# An antibody Fv against a PqqD family protein

The starting design was an antibody Fv modelled with its CDR-H3 against the helices of a PqqD family protein from Phascolarctobacterium, and its CDR-L1 on the neighbouring strands.

Target sequence: MQYIKYSNIDISTYGDIYVVSIGNDADGLFSVSESAAILLRKLDEVKTYDELVREILLNYNIDESIARKDLNDFLKQMIDLKIIKQF

Starting design: VH: EVQLVESGGGLVQPGGSLRLSCAASGFTISYYSMHWVRQAPGKGLEWVGALKMNGKKVYNSNLKSRFTISRDTSKNTVYLQMNSLRAEDTAVYYCARVGSFLIDNYLTYWGQGTLVTVSS VL: DIQMTQSPSSLSASVGDRVTITCRASESILIDVSWYQQKPGKAPKLLIYNANFLESGVPSRFSGSGSGTDFTLTISSLQPEDFATYYCKQYLSIPNTFGQGTKVEIK

Here is the predicted structure of the unmutated complex.
Amino acid sequence: MQYIKYSNIDISTYGDIYVVSIGNDADGLFSVSESAAILLRKLDEVKTYDELVREILLNYNIDESIARKDLNDFLKQMIDLKIIKQF
Amino acid sequence: EVQLVESGGGLVQPGGSLRLSCAASGFTISYYSMHWVRQAPGKGLEWVGALKMNGKKVYNSNLKSRFTISRDTSKNTVYLQMNSLRAEDTAVYYCARVGSFLIDNYLTYWGQGTLVTVSS
Amino acid sequence: DIQMTQSPSSLSASVGDRVTITCRASESILIDVSWYQQKPGKAPKLLIYNANFLESGVPSRFSGSGSGTDFTLTISSLQPEDFATYYCKQYLSIPNTFGQGTKVEIK
């Protein structure tokens, strides 16, 4: 499976707050965690599921099984919110 | 199975101190933001504070001078140290965990709570 | 601090009724609101996140809407097990804040 963030999605940083927005929406859509923002920025390019798991394991001291479970939940949520496309 | 069990509640005099524990099982606490939420008898929910995955601590503005959140990863336990206790601190104290290290903005898992009573 | 104001404070309704609870933020919180159900003597349970998304296992009769400052939780057909108190919570800014709660009583 491959994933990419939609091109009209932007991530802005305001202090410790990371805001995901569609197009030119100055108010933003919603906030995300720092870890989510980092992963979403990697999805400016097409990534496979295994590439995303490797990104997590390289940047966080977390068990692979936990990383996979949490990534699955994250990808489902981002697809449901129409932030990420799966193909 | 994610489980959170609070303990350490009880009766304490005004001006006293108390440390609450939140023992976690089914996950490693250092991978997730952990929150404390309290509820005075017959009242609504009040956010107390959080310990983020990266170790950052954030608190309710009215409580930050008296309350400290910490963790002991070897015991998989989060603590709430409460000092200079007042009658208005009487509440059930819940610990709660976010959904994942990626989805950390709202509270998915909750403990059963532990009662703190501050009374002369 | 961002204040969250719920209305009504309480309501009584019959099984099968549509119930609507509102939550107003003192300033824009985007869609960074979650809704919790709490039954007497129990811990809160997450129902809705990001204003309108159902948490896993939550019945489809629950729905959320809104953005900015005005948010709504709706129960489309009230069931006996929905007797509870409902809270909104904003998580855009520190400190996070809850609304004061809405008690739903079954007639």

All structures and binding outcomes here were computed, and none was measured in an experiment. Binder residues carry H: (heavy chain) or L: (light chain), while target residues have no prefix. Numbering runs sequentially along each chain.

In CDR-H3, H:F101 lay against S35, I56, Y60, I62 and D70, H:L102 met S35, L39, L71 and F74, and H:I103 rested on D73, F74 and Q77. CDR-L1 covered L29 through S31, and H:K56 formed a salt bridge with D16. Each mutant was built on the template, meaning the best design so far.

## CDR-H1 and the light-chain contacts

H:Y31F + L:Y49F left predicted affinity about the same. H:F31 touched N61 instead of I62 and I66, while L:F49 still met Q77 without the hydroxyl. Neither swap was kept.

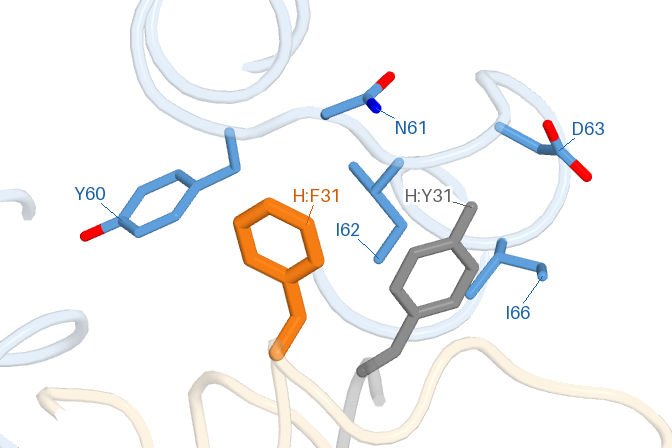
H:Y31F near N61, I62 and I66, with the old side chain gray, the new one orange and target residues blue. Throughout, dashed lines are the polar contacts of just the one model drawn; only those that persist from model to model count as bonds in the text.

With H:Y31I + L:L30F, the modelled interface improved. The smaller H:I31 kept I62 but gave up I66. L:F30 lay on V19, L29 and F30, a nonpolar patch that plausibly suited a ring, although L:I31 lost its backbone hydrogen bond to L29. Neither swap could be credited alone, and both entered the template.

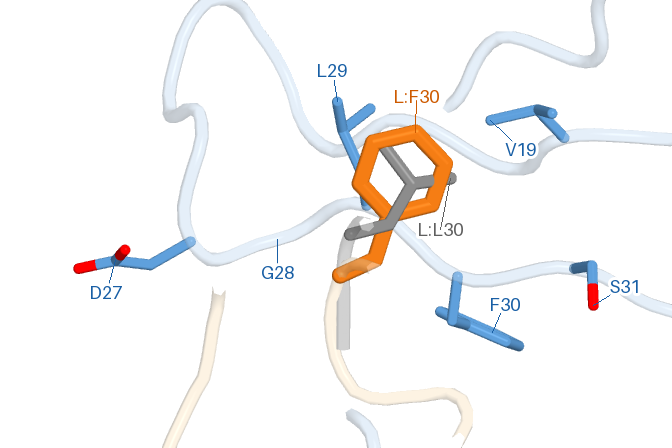
L:L30F beside target residues V19, L29 and F30.

L:D32N made little difference to predicted affinity. The aspartate had hydrogen-bonded to the backbone and side chain of S31. Asparagine, which can donate as well as accept hydrogen bonds, engaged the backbones of L29 and S31 and touched the target's F30. This apparently even trade was not adopted.

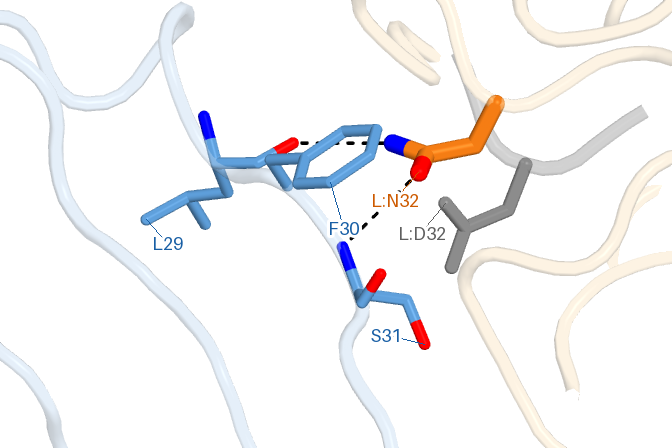
L:D32N beside target residues L29, F30 and S31.

## Between the helices and strands

Predicted affinity rose with H:I103F + L:D32N. H:F103 kept F74 and Q77 but exchanged D73 for the target's F30, so its ring linked aromatic residues on a helix and a strand. L:N32 again bonded to the strand backbone. Since L:D32N alone had been neutral, the gain probably came from the phenylalanine, by itself or together with the asparagine. Both swaps were carried forward.

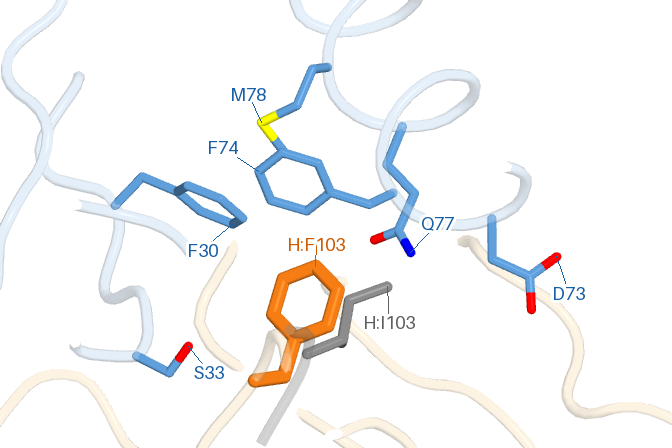
H:I103F among target residues F30, D73, F74 and Q77.

## CDR-L3 and the D16 loop

L:I94Y improved the modelled interface. Isoleucine had reached only I17, whereas tyrosine lay against D16 as well, and nearby L:L92 gained contact with Y14. The larger side chain probably covered this edge of the site more fully. It joined the template.

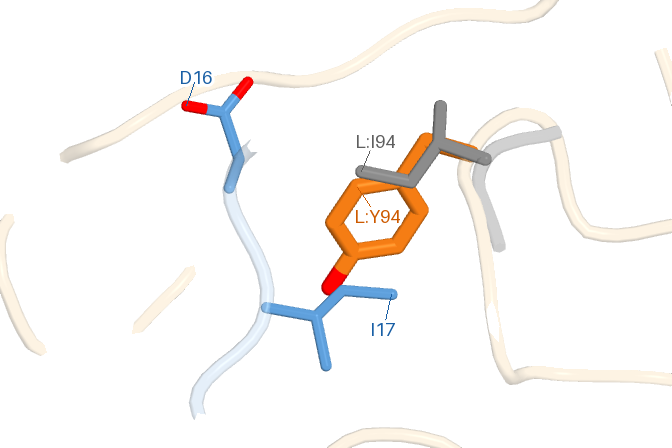
L:I94Y beside D16 and I17.

## CDR-H3 and the helical face

For H:F101R + H:D104S, predicted affinity fell sharply. H:F101 had occupied the patch around I56, Y60 and I62, and H:D104 had touched S33. The mutant could not be placed reliably, leaving no new contacts to interpret. A charge in that nonpolar patch was a plausible cause, but the swaps were not separated. The template stayed unchanged.

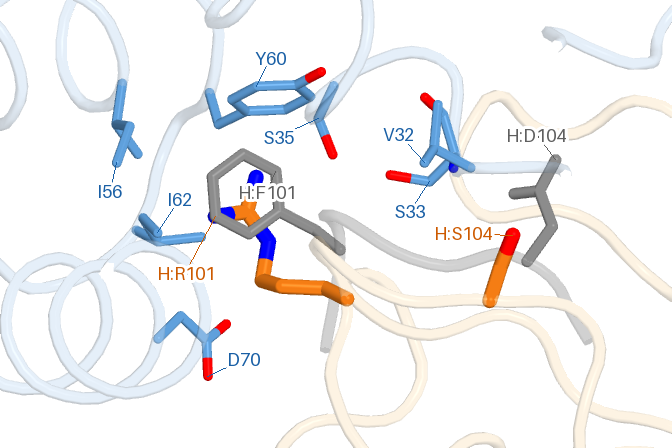
H:F101R + H:D104S with S33, I56, Y60, I62 and D70.

H:L102F + H:F103R made the modelled interface deteriorate greatly and was discarded. H:F102 kept leucine's neighbours S35, A36 and F74 and added L39, I56, D70 and L71. H:R103, however, merely grazed S33, abandoning the target's F30, V32, F74 and Q77. That loss may have outweighed the added packing, although the bulkier H:F102 could also have done harm.

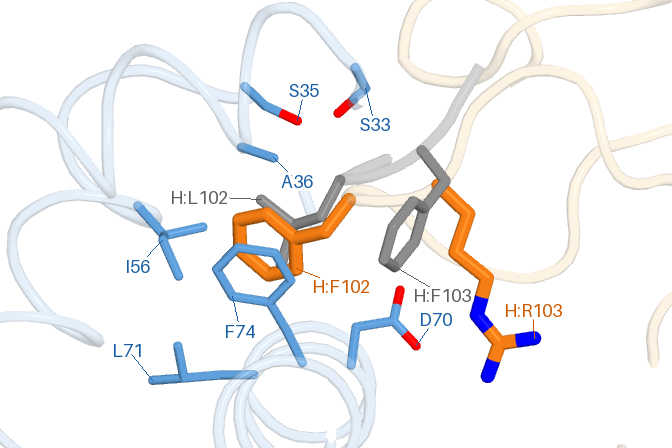
H:L102F + H:F103R near S33, A36, L71 and F74.

A large fall in predicted affinity followed H:L102E + L:L92P, and neither swap was retained. The leucines had contacted A36 and F74 from the heavy chain and Y14 from the light. No dependable binding arrangement emerged for the mutant. Burying a carboxylate or constraining CDR-L3 with proline could each have been costly.

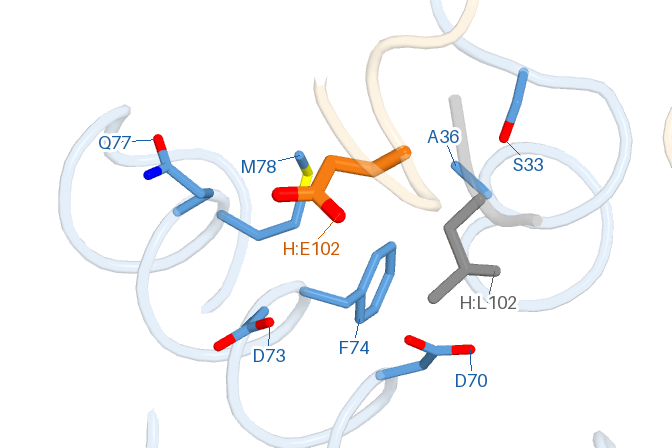
H:L102E with S33, A36, D70 and F74.

## CDR-H2 and CDR-L3

The modelled interface deteriorated markedly with H:V58P + L:Y91L, so the template stood. H:V58 had only brushed D16, and proline made no lasting contact. L:Y91 had lightly touched I17 and S31, while L:L91 bonded to S31 through its backbone. Elsewhere, H:F103 and L:N50 both lost the target's F30. The swapped residues may have supported the loops, but their own contacts did not explain so large an effect.

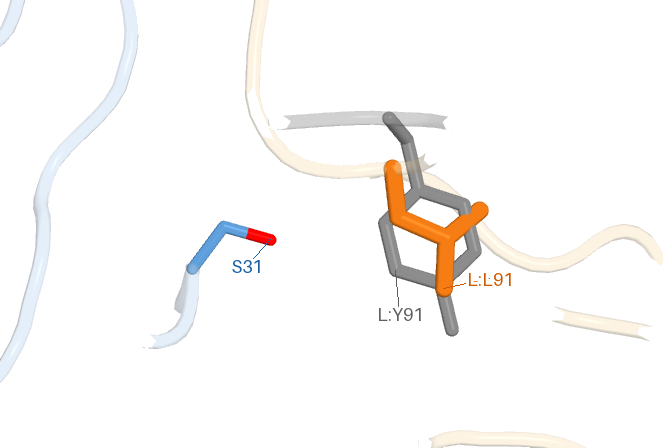
L:Y91L beside S31.

## The CDR-H3 side chains

H:T28S + H:F103R lowered predicted affinity steeply and was set aside. H:S28 lost only a marginal contact with N61. H:R103 skimmed S33 and Q77 where the ring had nestled against the target's F30, V32 and F74, and H:L102 lost its backbone-to-backbone bond with S33. Arginine was the likelier cause, though it was never tested alone.

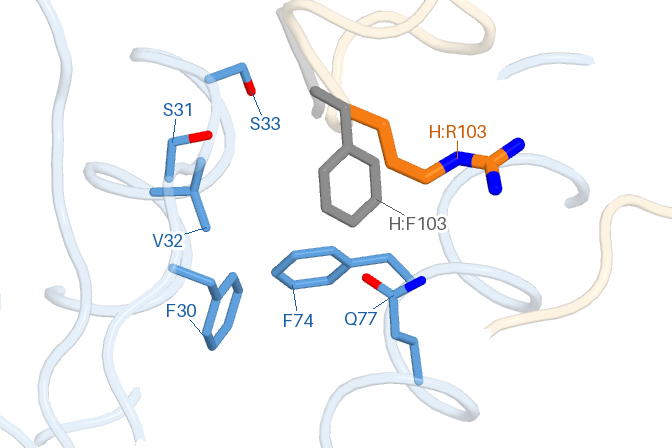
H:F103R among target residues F30, V32, S33, F74 and Q77.

With H:L102R, predicted affinity dropped far below the template's. Arginine preserved the backbone bonds to S33, still met A36 and F74, and added a salt bridge to D70 and a hydrogen bond to the S35 backbone. The cost of removing water from a charge in this partly nonpolar site probably exceeded what the new bonds repaid. Leucine stayed.

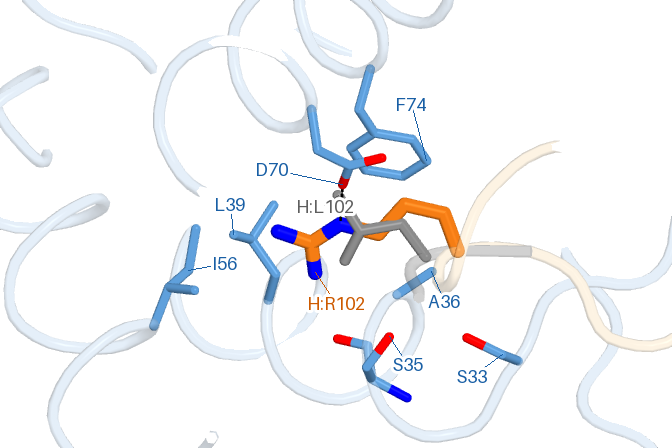
H:L102R near S33, S35, A36, D70 and F74.

H:F101W caused a severe deterioration of the modelled interface and was not kept. Tryptophan retained all of phenylalanine's neighbours and added a hydrogen bond to D70. Meanwhile, H:L102 lost S35, and L:F30 lost I22 and D27. The larger ring may have shifted how the Fv sat, since its own contacts offered no explanation.

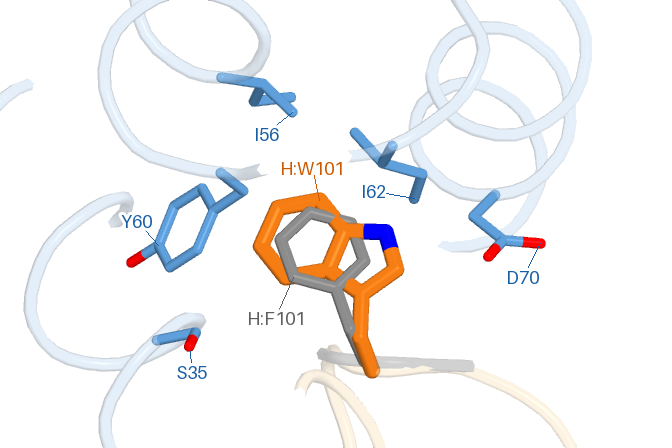
H:F101W among S35, I56, Y60, I62 and D70.

Under H:F103L + L:N32D, predicted affinity fell a long way. H:L103 touched D73 and F74 but no longer reached the target's F30, V32 or Q77. L:D32 returned to its original bonds with S31, giving up L29. Aspartate and asparagine had earlier performed alike, which pointed to the lost ring as the main cost. The template was unchanged.

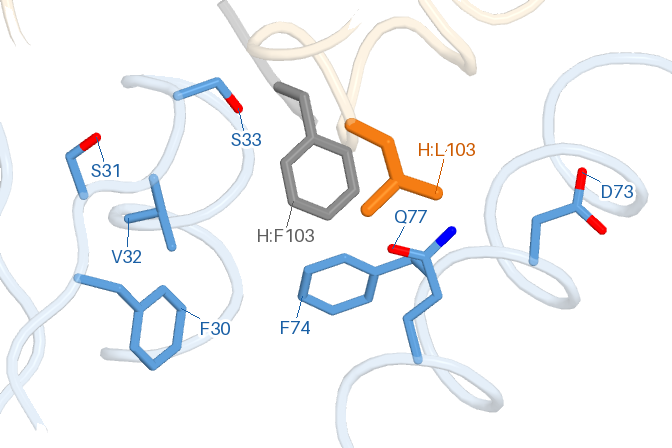
H:F103L with target residues F30, V32, D73 and F74.

The pair H:I31D + H:F103L also left the modelled interface far worse and was dropped. H:D31 still touched I62, though it now set a charge against a nonpolar side chain. H:L103 met D73, F74 and Q77, as the starting isoleucine had, and missed the target's F30 and V32. Either swap could have contributed.

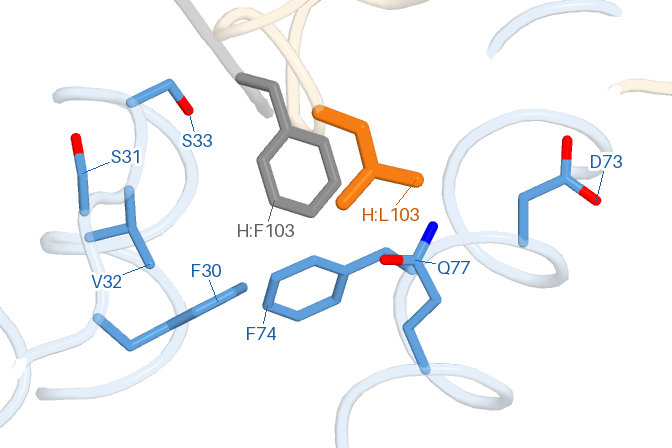
H:F103L near target residues F30, D73, F74 and Q77.

H:F103M brought a steep fall in predicted affinity. Methionine held F74 and Q77 but lost the target's F30 and V32, and the backbone-to-backbone bond between H:L102 and S33 disappeared. This swap isolated the position and suggested that hydrophobicity alone was insufficient: a flat, rigid ring seemed better able to span helix and strand. Phenylalanine remained.

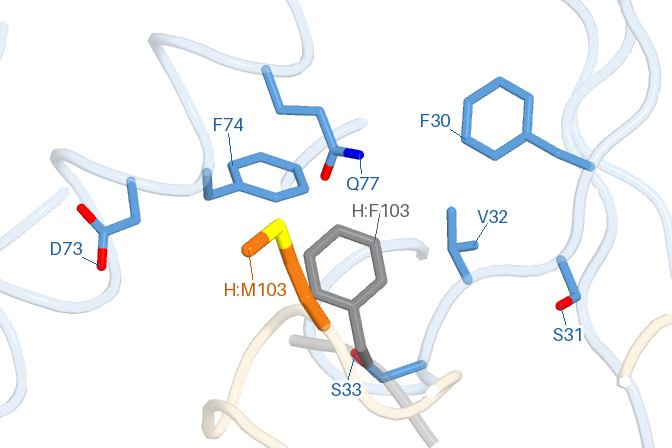
H:F103M among target residues F30, V32, F74 and Q77.

Predicted affinity held roughly steady with H:S100N. Serine had rested against D70. Asparagine kept that contact and added hydrogen bonds to D73 and the D70 backbone, which may only have replaced bonds to water. The swap was not carried forward.

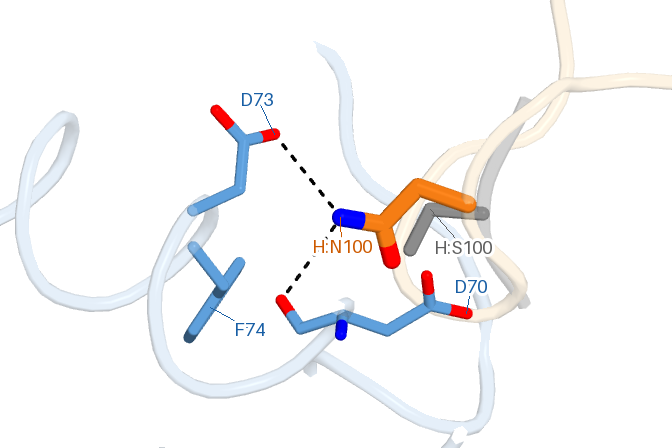
H:S100N beside D70, D73 and F74.

## The whole interface

The best design combined H:Y31I + H:I103F + L:L30F + L:D32N + L:I94Y. Its predicted affinity was far above that of the starting design, and its interface was modelled with confidence.

Final design: VH: EVQLVESGGGLVQPGGSLRLSCAASGFTISIYSMHWVRQAPGKGLEWVGALKMNGKKVYNSNLKSRFTISRDTSKNTVYLQMNSLRAEDTAVYYCARVGSFLFDNYLTYWGQGTLVTVSS VL: DIQMTQSPSSLSASVGDRVTITCRASESIFINVSWYQQKPGKAPKLLIYNANFLESGVPSRFSGSGSGTDFTLTISSLQPEDFATYYCKQYLSYPNTFGQGTKVEIK

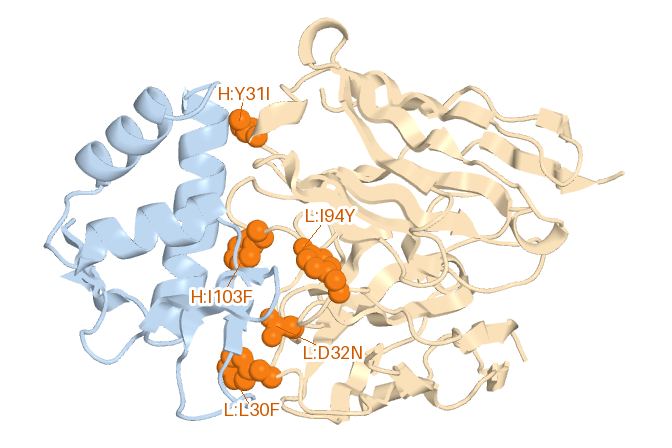
The final complex, with the target pale blue, the binder pale orange and side chains that differ from the start as orange spheres.

The predictions favored a nonpolar CDR-H3 core with closely matched shapes. H:F101 lay against I56, Y60 and I62, and H:L102 against A36 and F74 with its backbone bonded to S33. H:F103 spanned the target's F30, V32 and F74.

Around that core, the predictions favored tyrosine at L:94, over D16 and I17, and the pairing of H:I31 near I62 with aromatic L:F30 on the strands. Small polar residues served at L:32 and H:100, with no clear preference among those compared directly.

The changes to avoid, on these predictions, were tryptophan at H:101, arginine at H:102 and loss of the ring at H:103. Other charges in the core, and prolines at H:58 or L:92, also fared badly, though only in paired swaps. Extra hydrogen bonds or a salt bridge did not by themselves raise predicted affinity.